# Fitting a nanobody to a Zn-ribbon OB-fold protein

How does a binder grip a surface where a few nonpolar side chains lie among charged residues and exposed backbone? It must cover the nonpolar patches while giving buried polar groups hydrogen-bond partners in place of water. That is the problem on this target, a Zn-ribbon domain-containing OB-fold protein from Actinomycetes.

Target sequence: MLLDDHPELMPPMTEANRPYWEGCNANELRLQCCSDCATWRFPESPICPNCLGSRSEWLAVSGEATVFSWVVMHQKYFAAVADQAPYLVAMVRLAEGPMMVTTLDIDPADLSIDQPVSLAFRRATATQQIPMFTAVSR

Starting nanobody: QVQLVESGGGLVQAGGSLRLSCVVSGSDISDALMGWYRQAPGKQRELVAAITSRGGTNYVDSVKGRFTISKDNAKKTVYLQMNSLKPEDTADYFCNLASRSLGGGHVWGQGTQVTVSS

Every structure and binding effect here is computed rather than measured. Numbering is sequential along each chain and follows no antibody scheme.

At the start, the binder's CDR1 rests on target C33, W40 and L59, CDR2 meets the stretch around target S35, and CDR3 runs along target A60 to S62. The framework reaches target E64, A95 and E96. Each candidate is made from and compared with the incumbent, the best design so far.

## CDR3 beside target L59

Q: Does A98P tend to improve or spoil predicted binding?

A: It spoils it badly. Binder A98, in CDR3, has no consistent target contact, and with proline the nanobody cannot be placed reliably. Proline restricts the backbone, perhaps imposing a loop shape that this particular sequence accommodates poorly.

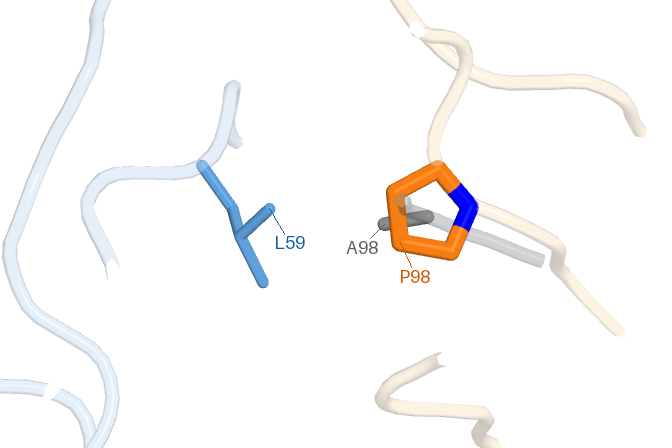
A98P overlaid on the incumbent's pose near target L59, with the old side chain gray, the new one orange and the target blue. Here and below, any dashes link polar atoms that lie close in one sampled model; the text goes by what most predictions agree on, which may be fewer bonds.

Q: Say we put S99L into the binder. Is the prediction a gain, a loss or no real change?

A: A large loss. Serine and leucine both only graze target L59. Meanwhile, binder G104 loses its backbone hydrogen bond with target A60, and framework Y37 loses its packing against target A95, suggesting that the binder sits differently.

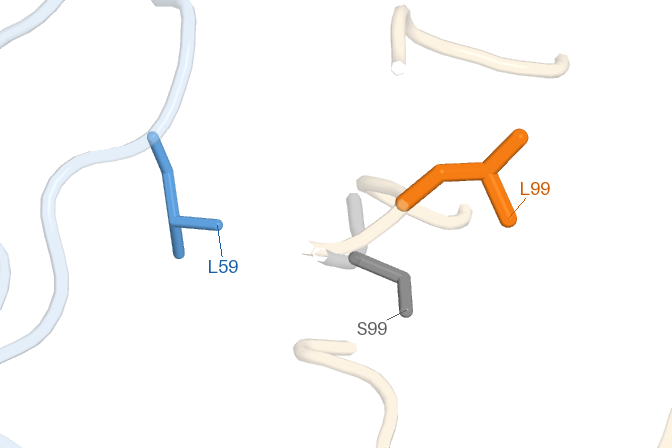
S99L beside target L59.

Q: Is modelled binding increased, decreased or unchanged by G104W?

A: Decreased. Tryptophan lies against target E28, R30, W58 and L59, but the backbone bond to target A60 goes, as does binder Y37's contact with target A95. Making room for the ring may cost more than its packing returns.

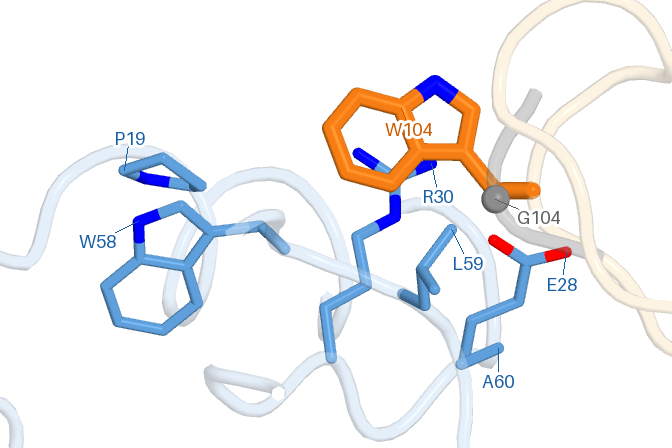
G104W among target E28, R30, W58, L59 and A60.

Q: Is R100S expected to increase affinity?

A: No, a large decrease is expected. Arginine skims target L59, and serine skims target E57 and L59. Binder G103 gains a backbone hydrogen bond to target R30, while binder Y37 leaves target A95. Removing positive charge near an acidic surface may hurt, though the contacts do not establish this.

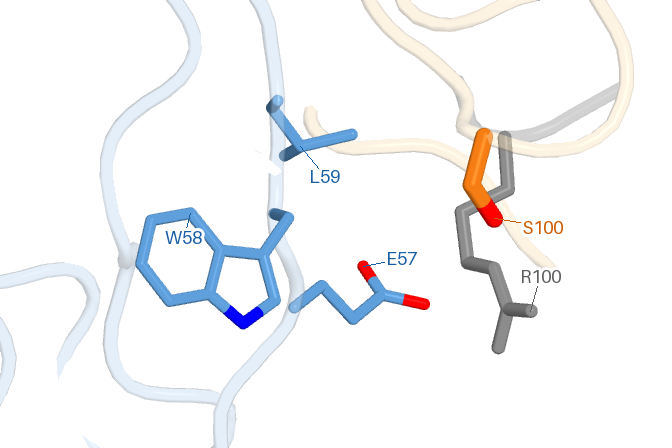
R100S near target E57, W58 and L59.

Q: After G104D, how well is the nanobody predicted to bind?

A: Probably about as well as before. Aspartate gives up glycine's backbone bond with target A60 and finds no lasting partner, so that bond appears dispensable here. The starting design remains the incumbent.

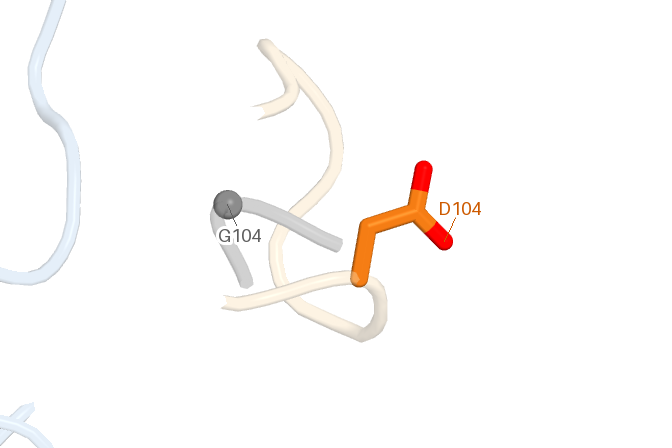
G104D, with the old binder overlaid on the new pose and no target residue close enough to draw.

## CDR2 against the target's cysteine-bearing loop

Q: Is the G56Y candidate predicted to be the better binder?

A: No, it is predicted to be far worse. Binder G56 lies lightly against target D36, C37 and A38, and tyrosine leaves no dependable binding arrangement. This part of CDR2 may need glycine's smallness or its backbone freedom.

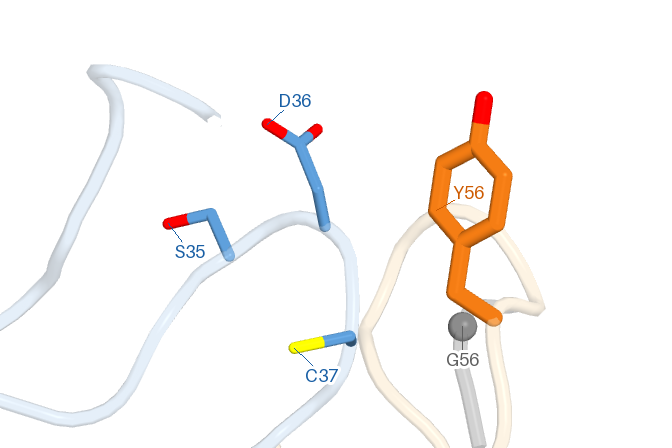
G56Y beside target S35, D36 and C37.

Q: Would T52I tend to improve or spoil modelled binding?

A: It would spoil it severely. Binder T52 nestles against target S35 and A38 and hydrogen-bonds to the backbone of that serine. With isoleucine, no convincing complex emerges. Both side chains are branched, but isoleucine is larger and lacks the hydroxyl, and either difference could matter.

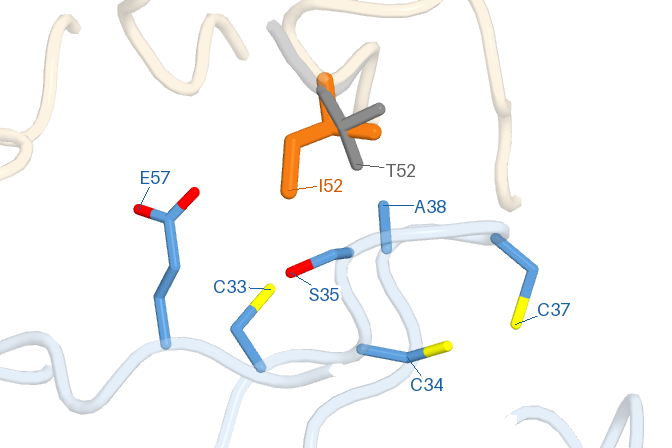
T52I among target C33, C34, S35, C37 and A38.

Q: Suppose we introduce T57L. Should we expect a gain, a loss or no real change in binding?

A: A loss. Either residue only brushes target D36, C37 and A38, and binder N58 even gains a hydrogen bond to the backbone of target A38. The contacts do not explain the decline.

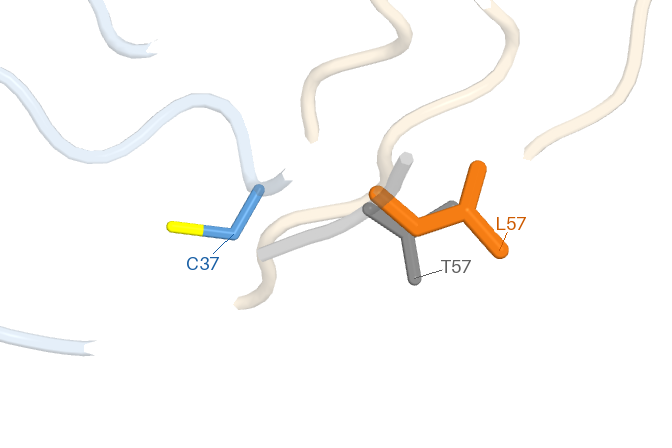
T57L next to target C37.

## Along the CDR3 loop

Q: Does S99Y leave computed binding increased, decreased or unchanged?

A: Decreased. Tyrosine, like serine, scarcely reaches target L59. Binder R100 gains a salt bridge with target E57, but binder Y37 loses target A95. Tyrosine does less harm than the smaller leucine, so bulk alone cannot account for both results.

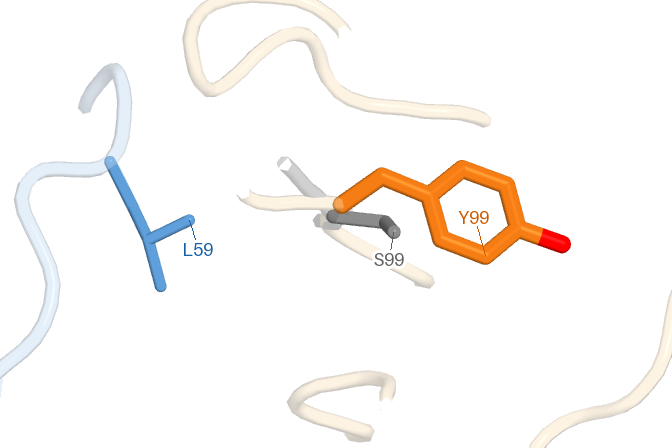
S99Y near target L59.

Q: Should we expect higher affinity from G105Q?

A: No, a decrease is expected. Glycine makes glancing contact with target E28 and A60, and glutamine keeps only the former. The loop may lose useful flexibility with no new interaction to compensate.

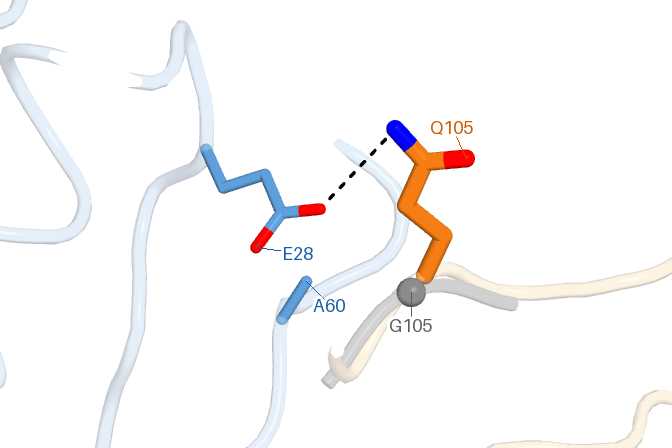
G105Q with target E28 and A60.

Q: How well does the nanobody bind in the model after G104P?

A: Probably about as well as before. Proline, which has no amide hydrogen to donate, loses the backbone bond with target A60 and just grazes target E28. As with aspartate, the loss seems affordable.

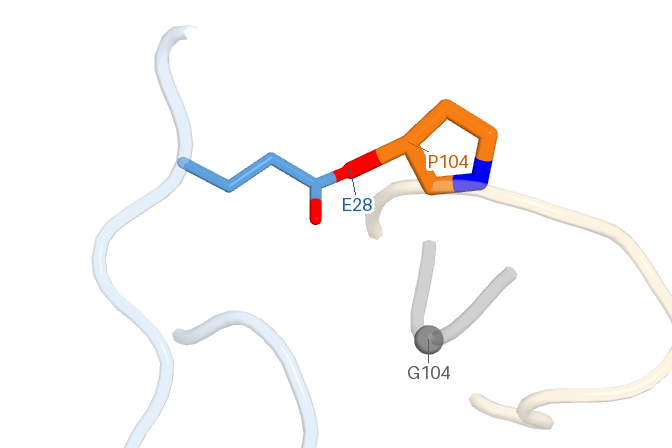
G104P near target E28, with the old binder overlaid on the new pose.

## Small residues in CDR2 and CDR3

Q: Is G56L predicted to beat the incumbent?

A: No, it is predicted to be far worse. Glycine's light contact with target D36, C37 and A38 gives way to an uncertain placement of the whole binder. Since leucine and tyrosine both fail, the trouble is probably losing glycine rather than adding an aromatic ring.

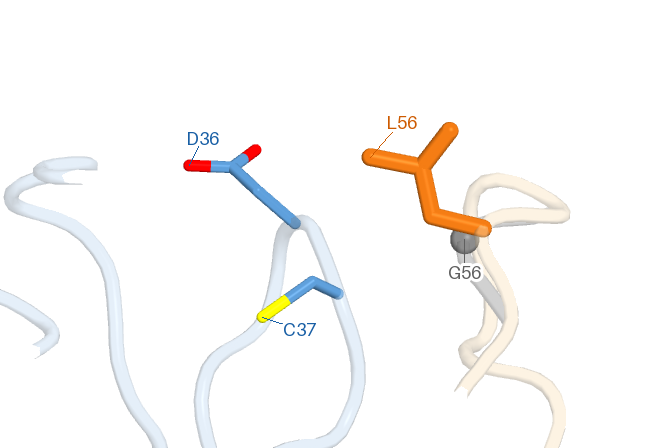
G56L beside target D36 and C37.

Q: Does G104A tend to improve or spoil computed binding?

A: It seems to do neither. Alanine keeps the backbone bond with target A60 and adds packing against target L59, to no evident benefit. Of the replacements tried here, only bulky tryptophan hurts.

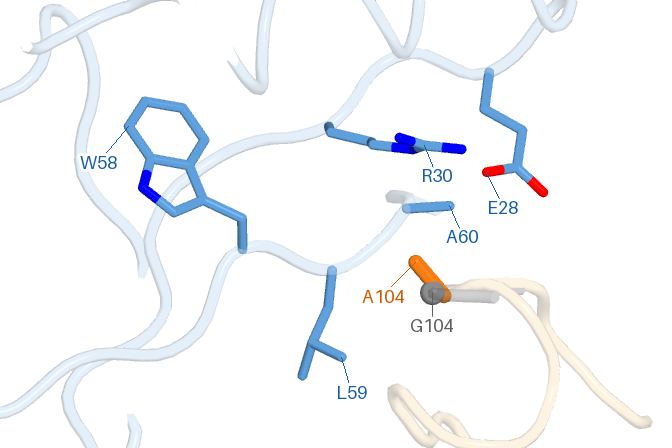
G104A among target E28, R30, W58, L59 and A60.

Q: Say we make A50L. Is the predicted result a gain, a loss or no real change?

A: A loss. In CDR2, leucine presses on target A38, which alanine hardly reaches. However, binder N58 trades its hydrogen bond to target T39 for one to the backbone of target A38. Target A95 also loses its packing with binder Y37 and its backbone bond with binder L47. The added bulk may lever the framework away.

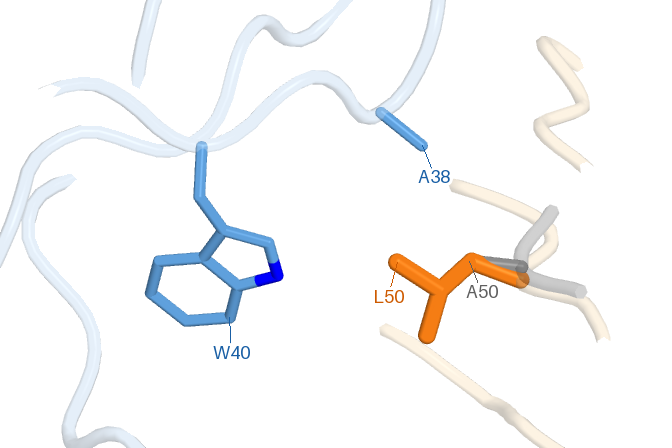
A50L near target A38 and W40.

## Where the loops meet the target's strands

Q: Is predicted binding increased, decreased or unchanged with H106N?

A: Increased, and this candidate replaces the starting design as incumbent. In CDR3, histidine rests on target A60, V61 and S62 and hydrogen-bonds to the valine's backbone. Asparagine gives up that packing but bonds to the backbones of both target A60 and V61. Its compact amide probably suits this exposed backbone better than a ring does.

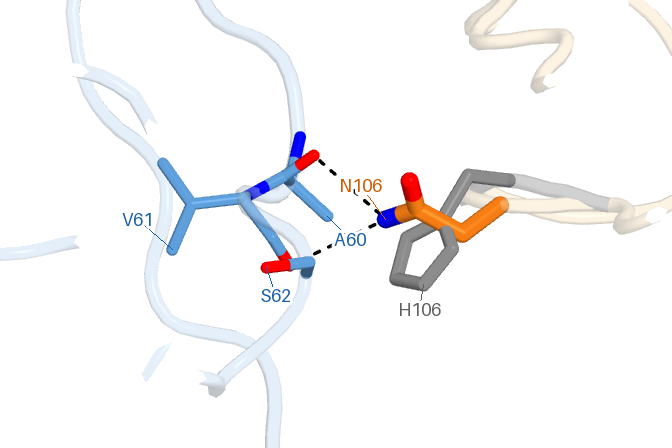
H106N alongside target A60, V61 and S62.

Q: With H106N carried forward, is N58D expected to increase affinity?

A: No, a decrease is expected, so asparagine stays. In the incumbent's CDR2, N58 leans on target A38 and hydrogen-bonds to target T39 and the backbone of target C37. Aspartate retains only the packing. Its carboxylate cannot donate hydrogen bonds, and its charge may be unwelcome near target D36. A new backbone bond from binder G103 to target R30 does not compensate.

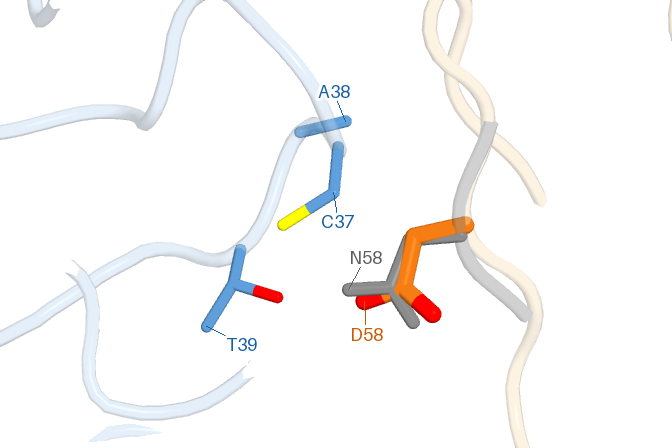
N58D with target C37, A38 and T39.

Q: After A98P is added to the H106N incumbent, how well is it predicted to bind?

A: Probably better than before, and the change is kept. Proline settles against target L59, which alanine only skims. Binder R100 gains a backbone hydrogen bond to target R30, and binder L102 now meets the target's helical E22 and A26. The same change is very damaging with histidine at binder position 106, so asparagine there may let the stiffened loop adopt a useful shape.

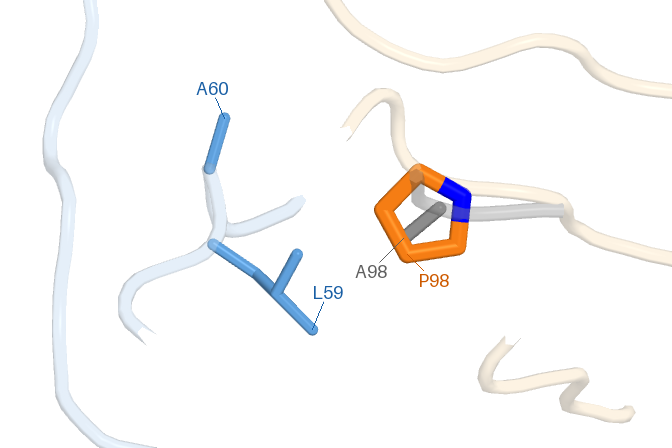
A98P beside target L59 and A60.

## The whole interface

The best design carries H106N+A98P. It is predicted to bind far better than the start, and its interface is modelled with confidence.

Final sequence: QVQLVESGGGLVQAGGSLRLSCVVSGSDISDALMGWYRQAPGKQRELVAAITSRGGTNYVDSVKGRFTISKDNAKKTVYLQMNSLKPEDTADYFCNLPSRSLGGGNVWGQGTQVTVSS

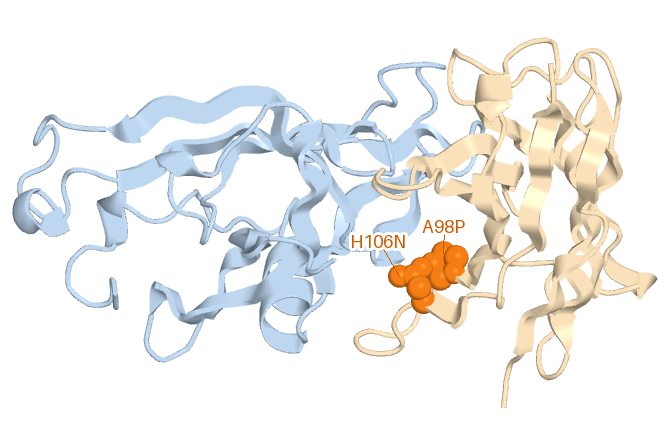
The final complex, with the target pale blue, the binder pale orange and the H106N+A98P side chains as orange spheres.

In CDR2, the predictions favor small residues and precise polar contacts: binder A50 and G56, the T52 hydroxyl at target S35, and the N58 amide at target C37 and T39.

In CDR3, they favor an amide at 106 facing the backbone of target A60 and V61, with proline at 98 against target L59 once that amide is present. Binder R100 then forms a salt bridge with target E57, and binder G103 to G105 offer backbone bonds to target E28.

Other modelled contacts are untested by any change. Binder L33 covers target C33, W40 and L59, binder R45 and R54 pair with target E64 and D36 respectively, and framework Y37, Q44, L47 and W108 broaden the interface.

The predictions disfavor large side chains at binder positions 50, 56, 99, 104 and 105, nonpolar replacements for T52 or T57, serine at 100 and an acid at 58. Extra packing does not pay when it displaces established contacts, particularly the framework's hold on target A95.